Biochemist: A lone phenylalanine sits among the aliphatic and polar residues of this site on the WxcM-like protein from Arcicella. The binder is a nanobody, and both chains are numbered sequentially rather than by an antibody scheme.

The target is: MAKLIILPQFIDERGELTVVENLFPHNYKSVCFIKNADGFVRERESKKKSHQALICINGSVDVSVKLNGKIQTYTLSSSNQCLLLKPEEWNILDNFKNNAILLVASNENYAIGDL

The starting design is: EVQLQASGGGLVQAGGSLRLSCAASGRTSSIYATAWFRQAPGKEREFVTAIDWNGRVISYTDSVKGRFTISRDNAKNTVYLEMNSLKPEDTAVYYCATRTKQKAFYLEEAEEYDYWGQGTQVTVSS

Predicted structure:
Amino acid sequence: MAKLIILPQFIDERGELTVVENLFPHNYKSVCFIKNADGFVRERESKKKSHQALICINGSVDVSVKLNGKIQTYTLSSSNQCLLLKPEEWNILDNFKNNAILLVASNENYAIGDL
Amino acid sequence: EVQLQASGGGLVQAGGSLRLSCAASGRTSSIYATAWFRQAPGKEREFVTAIDWNGRVISYTDSVKGRFTISRDNAKNTVYLEMNSLKPEDTAVYYCATRTKQKAFYLEEAEEYDYWGQGTQVTVSS
């Protein structure tokens, strides 16, 4: 089951600092960025053992996750929101808006077709 | 050492409105997020909405989107829940809760919140 986590974020006149740490039982092995994706849809299935953390660091994106035949949609619209996806969870990335930049961190190396 | 007082509940007809208040006292500068949870009779407590320490609304549960609005008044150390277009299924005891630890946390898990107010009853008649 996907879980929404709130990350520590520190804001002052120099900007925003958001900290991503200790999200998985294993080390991070890859970080990917999706940008310039407004108007496109991505349908994905996480790899068998892959945990992924999704963070929309600019703009917004909707993430729909299939759970026992039901679809639950999360809107990531703040950089302190992190959606954790379990292995083999089907999901759709949709509705990228406002020059969205979606960061995807994983405990597995990237393979062609993962995103 | 944060104390929370939830208020503003009552009886209202379907389609009506209420405004809940969650007044905080004590070490209020340590508050990282404030959430509203609700519990209907015979059901588990459920997440409704939350606002972070910067005044940004974090999330609304699907059943209240477009009808409920969370806001914060820093001068009064008070978080509000404006509830409009109320339905009988909104009937519940509403609790406010705060998170004071500066670590990543699961937004919708009641166990992540370390200080809780006493509930305020909202009853929506059909």

Structural biologist: All the structures and outcomes here are computed, and none is a measurement. The nanobody's CDR3 lies along the target's N-terminal strand, pairing backbones with Leu4 and Ile6. CDR2 reaches the target's Gln9, Asn80 and Gln81.

Biochemist: Take A104S in CDR3, where the alanine rests against the target's Leu7.

Structural biologist: It scores below the start, and no reliable binding mode emerges. A hydroxyl may be unwelcome beside that leucine.

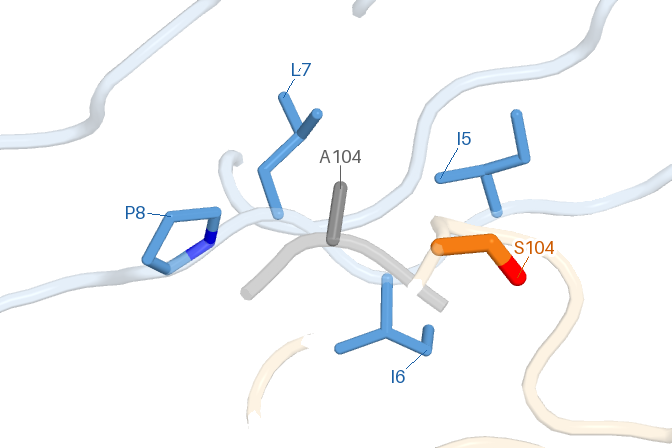
A104S overlaid on the earlier pose near Ile5, Ile6, Leu7 and Pro8, with the old side chain gray, the new one orange and target residues blue. In every panel, a dashed line is a polar contact in that particular model; the text counts only contacts that most of the models share.

Biochemist: What about Q102N? That CDR3 glutamine only grazes the target's Pro8 and Phe10.

Structural biologist: This candidate scores above the start and becomes the working design. Asn102 packs against both rings, so the amide seems to fit better with one methylene fewer.

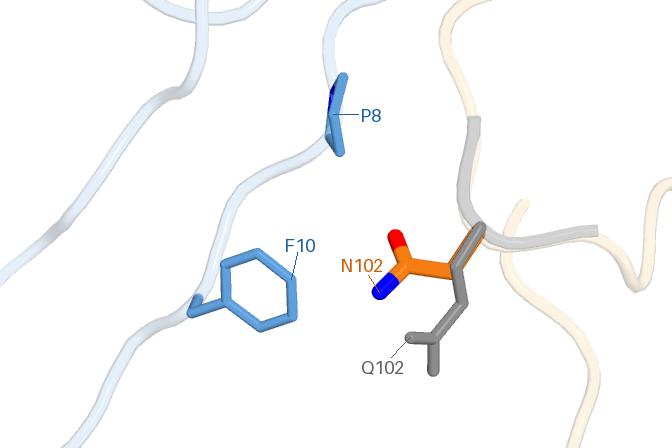
Q102N beside the target's Pro8 and Phe10.

Biochemist: In CDR2, Asp52 hydrogen-bonds to the target's Asn80. How does D52T fare?

Structural biologist: It comes out about level, so the aspartate stays. Threonine trades that bond for packing on the target's Ile6. The binder's Val57 takes over from Ile58 against Ile6 and Gln81, and its Arg56 lets go of Ser78. Gains and losses apparently cancel.

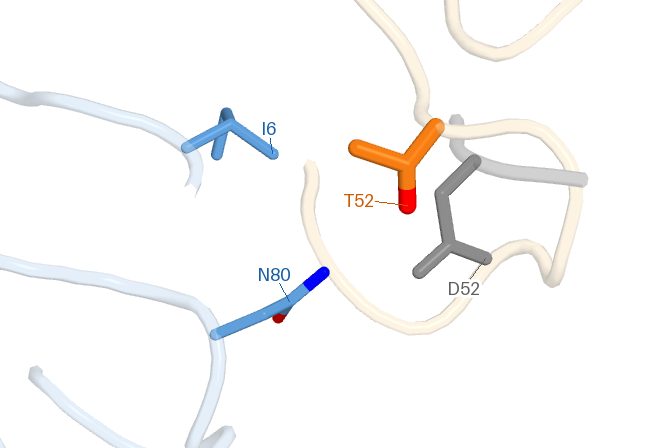
D52T with the target's Ile6 and Asn80.

Biochemist: And N102P, replacing the asparagine that lies on Pro8 and Phe10?

Structural biologist: That is expected to hurt. Proline hardly reaches either ring, which probably outweighs new contacts from the binder's Lys103 to Glu21 and its Ala104 to Leu7.

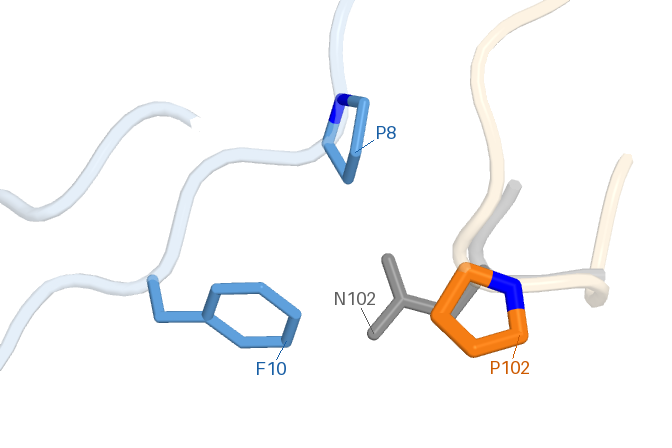
N102P near the target's Pro8 and Phe10.

Biochemist: CDR3's Tyr106 leans on the target's Lys3 and Ile5. What does Y106R do?

Structural biologist: It scores far below the working design, with no dependable placement. Arginine removes a broad packing surface and might repel Lys3.

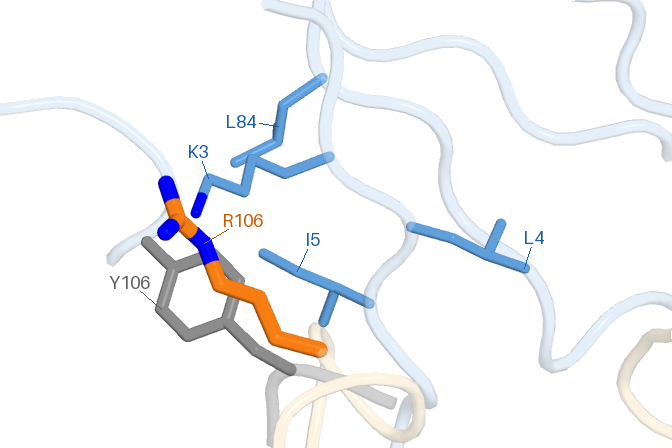
Y106R overlaid on the earlier pose, with the target's Lys3, Leu4, Ile5 and Leu84.

Biochemist: Next door, Leu107 pairs backbones with the target's Leu4 and packs against Leu4 and Ile6. What about L107T?

Structural biologist: The substitution is expected to hurt badly, and the complex becomes uncertain. A short, polar, beta-branched side chain probably covers that hydrophobic patch poorly.

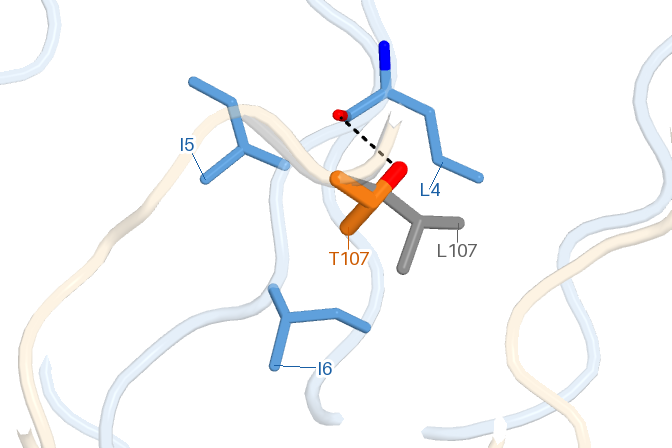
L107T with the target's Leu4, Ile5 and Ile6.

Biochemist: N54H changes a CDR2 residue that now just brushes the target's Gln9 and Ile11.

Structural biologist: No real change is predicted, and it isn't kept. Histidine settles against Ile11, but that contact seems to add little.

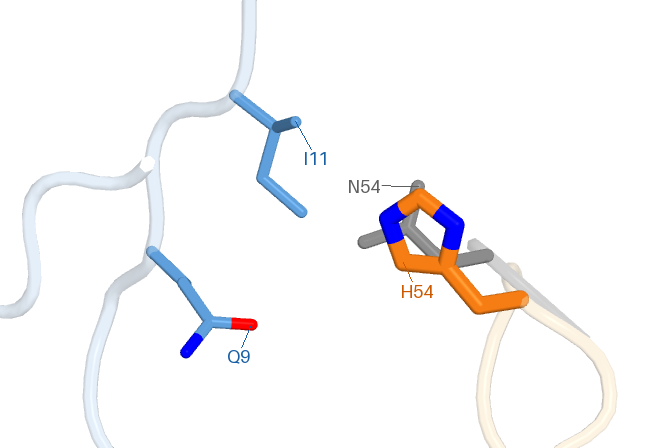
N54H beside the target's Gln9 and Ile11.

Biochemist: What of A104E with E109W? In the working design, Ala104 skims the target from Ile5 to Pro8, and Glu109 forms a salt bridge with its Lys3.

Structural biologist: Together they score far below it, leaving no trustworthy pose. A charge beside nonpolar residues could be responsible, or the loss of the salt bridge, but the two can't be separated.

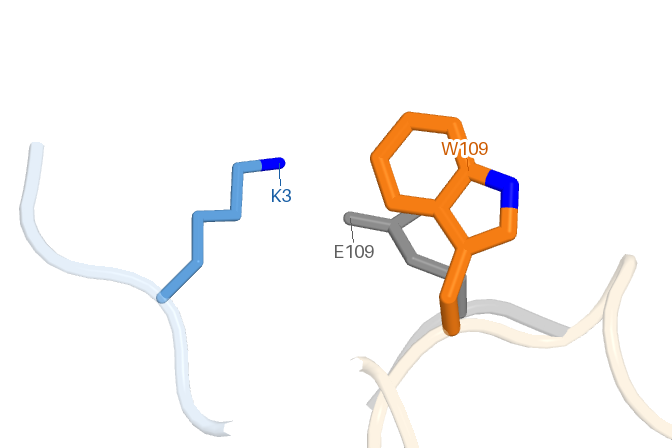
E109W overlaid on the earlier pose beside the target's Lys3.

Biochemist: CDR3's Phe105 pairs backbones with the target's Ile6 and packs against it. How is F105L?

Structural biologist: It scores below the working design. Leucine keeps both interactions, while the binder's Tyr32 gains hydrogen bonds to the backbone of Leu7 and Gln9, and its Tyr106 reaches Leu84. The contacts don't explain the drop, though the larger ring may fill the space better.

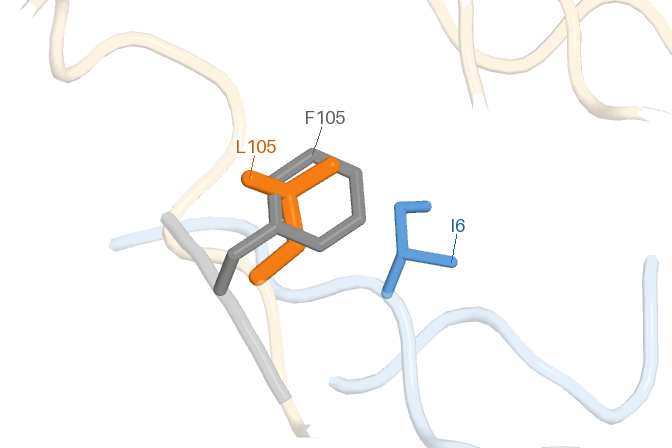
F105L against the target's Ile6.

Biochemist: Would N102L suit the asparagine's place on Pro8 and Phe10?

Structural biologist: It is expected to hurt a great deal, and the nanobody finds no convincing position. Leucine is similar in shape, so the amide's polarity may matter.

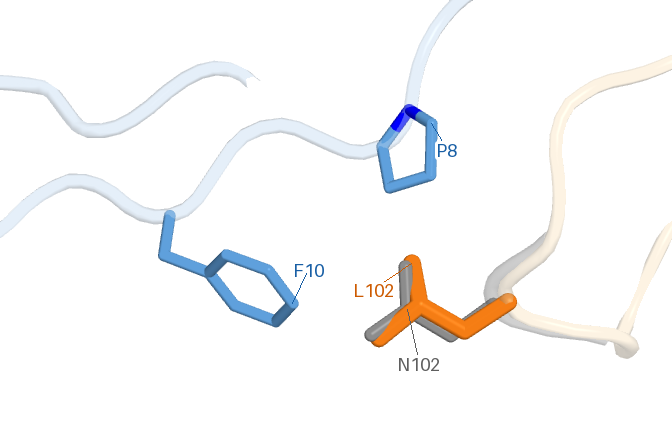
N102L with the target's Pro8 and Phe10.

Biochemist: Consider F105E, replacing the ring that lies on Ile6.

Structural biologist: That candidate scores far below the working design and has no settled pose. A carboxylate would likely shed water with only a hydrocarbon surface in return.

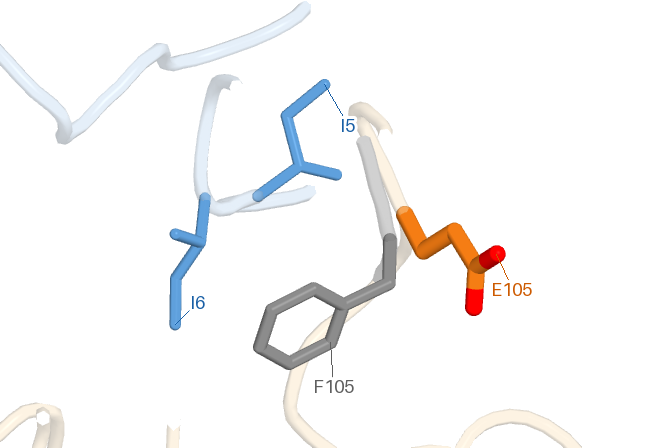
F105E near the target's Ile5 and Ile6.

Biochemist: And N102I, at the contact with Pro8 and Phe10?

Structural biologist: This is expected to hurt. Isoleucine holds Phe10 but loses Pro8, while the binder's Ala104 meets Leu7. Extra hydrophobicity apparently can't replace asparagine's fit.

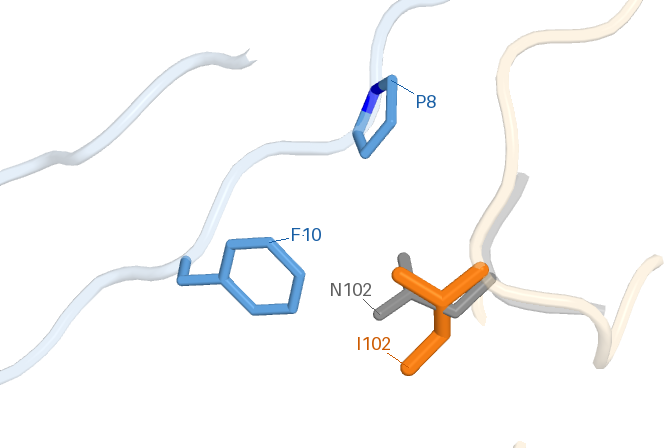
N102I beside the target's Pro8 and Phe10.

Biochemist: N102V puts a smaller branched side chain by those same rings.

Structural biologist: Valine scores far below asparagine, with no reliable arrangement. Given the results for glutamine and the nonpolar residues, I infer that this spot prefers something both short and polar.

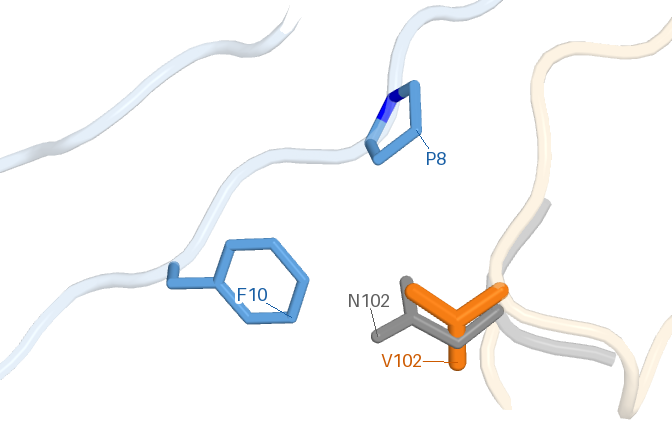
N102V near the target's Pro8 and Phe10.

Biochemist: What happens with Y106P, where tyrosine covers Lys3 and Ile5?

Structural biologist: It is expected to hurt. Proline still touches both, so the contacts leave the reason open. It may offer too little surface or constrain the backbone awkwardly.

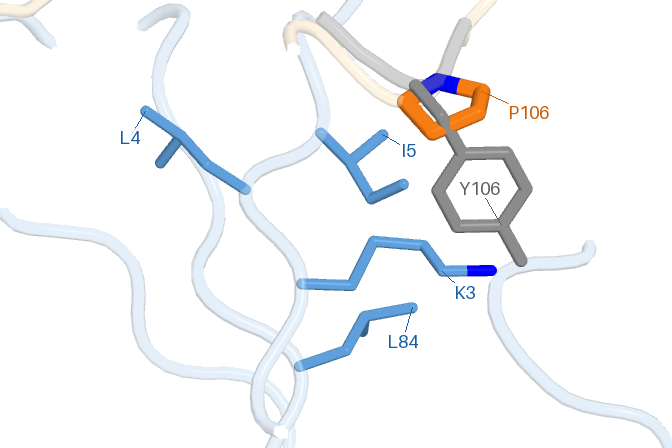
Y106P with the target's Lys3, Leu4, Ile5 and Leu84.

Biochemist: In CDR2, Ile58 packs against the target's Ile6 and Gln81, with a backbone hydrogen bond to Gln81. What about I58L?

Structural biologist: It scores above the working design and is carried forward. Leucine keeps the Ile6 contact and the hydrogen bond but drops the Gln81 packing. Moving the branch outward may ease the fit, though the contacts show no obvious gain.

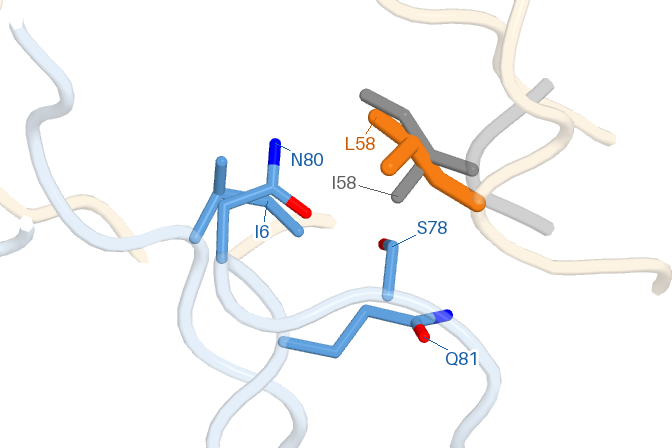
I58L among the target's Ile6, Ser78, Asn80 and Gln81.

Biochemist: How about S59N with A110P? CDR2's Ser59 scarcely meets the target's Leu4, and CDR3's Ala110 has no lasting contact.

Structural biologist: The pair is expected to help, and both join the working design. Asn59 packs against Leu4, while Pro110 makes no consistent contact. Better coverage or a stiffer loop could be the reason, but neither substitution can be credited alone.

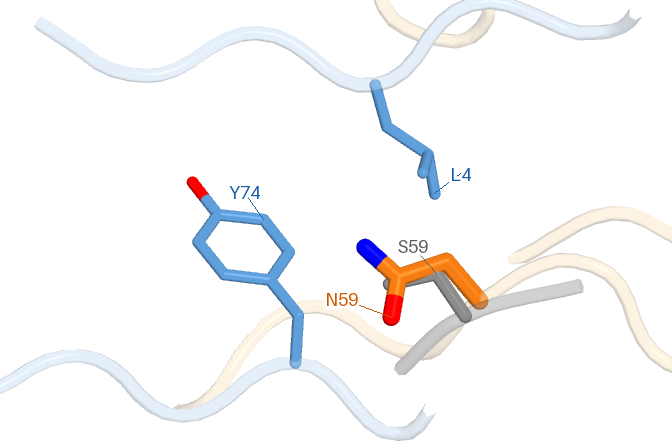
S59N near the target's Leu4 and Tyr74.

Biochemist: L107I swaps in an isomer at the leucine that pairs with Leu4 and covers Leu4 and Ile6.

Structural biologist: It scores far below the working design. The same contacts persist, so they offer no explanation. Since threonine also fared badly, branching next to the backbone may be the problem.

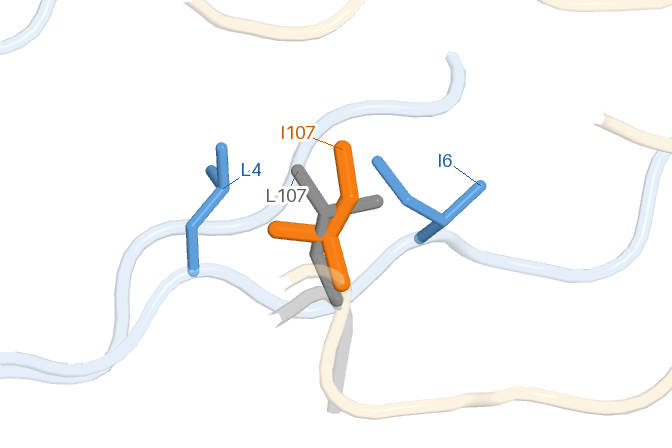
L107I against the target's Leu4 and Ile6.

Biochemist: And L58I with K103G? Leu58 touches Ile6 and bonds to Gln81, while CDR3's Lys103 only brushes Ile6 and Pro8.

Structural biologist: That combination is expected to hurt considerably. Ile58 regains its Gln81 packing, Gly103 stays marginal, and Ala104 meets Leu7. However, the binder's Trp53 loses Ile11 and its Asn102 loses Phe10. Isoleucine already scored below leucine here, and glycine may also loosen CDR3, though its share is unknown.

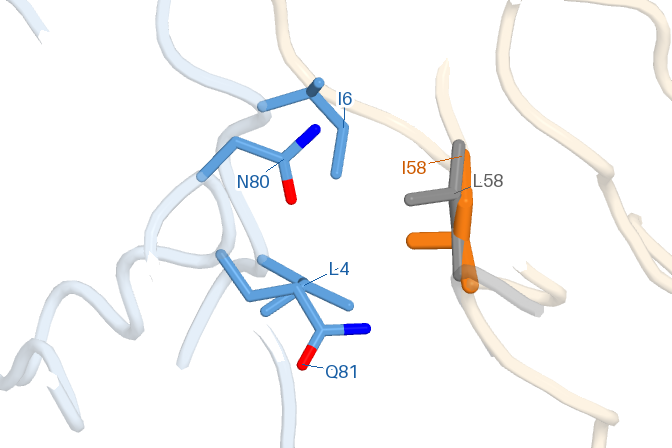
L58I with the target's Leu4, Ile6, Asn80 and Gln81.

Biochemist: Which design comes out best overall?

Structural biologist: The one carrying Q102N, I58L, S59N and A110P. It scores far above the start, and its interface is predicted with confidence.

Its sequence is: EVQLQASGGGLVQAGGSLRLSCAASGRTSSIYATAWFRQAPGKEREFVTAIDWNGRVLNYTDSVKGRFTISRDNAKNTVYLEMNSLKPEDTAVYYCATRTKNKAFYLEEPEEYDYWGQGTQVTVSS

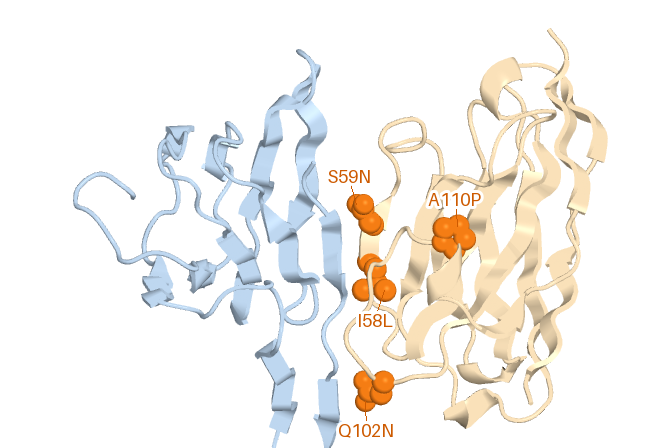
The final complex, with the target pale blue, the binder pale orange and the side chains that differ from the start as orange spheres.

Biochemist: So what does this target want from a binder?

Structural biologist: The predictions favor a CDR3 that pairs backbones with the target's Leu4 and Ile6 and covers that strand with Phe105, Tyr106 and Leu107. They favor a short amide at binder position 102 against Pro8 and Phe10, leucine at 58 against Ile6, and Asn59 together with Pro110.

Around that core, the binder's Glu109 pairs with Lys3 and its Trp53 rests on Ile11. Its Asp52, Arg56 and framework Lys65 hydrogen-bond to Asn80, Gln9 and the Thr73 backbone, respectively. Positions 52 and 54 tolerate the replacements tried.

The predictions argue against nonpolar residues at 102, serine at 104, losing the aromatic ring at 105 or 106, especially for a charge, and beta-branching at 107.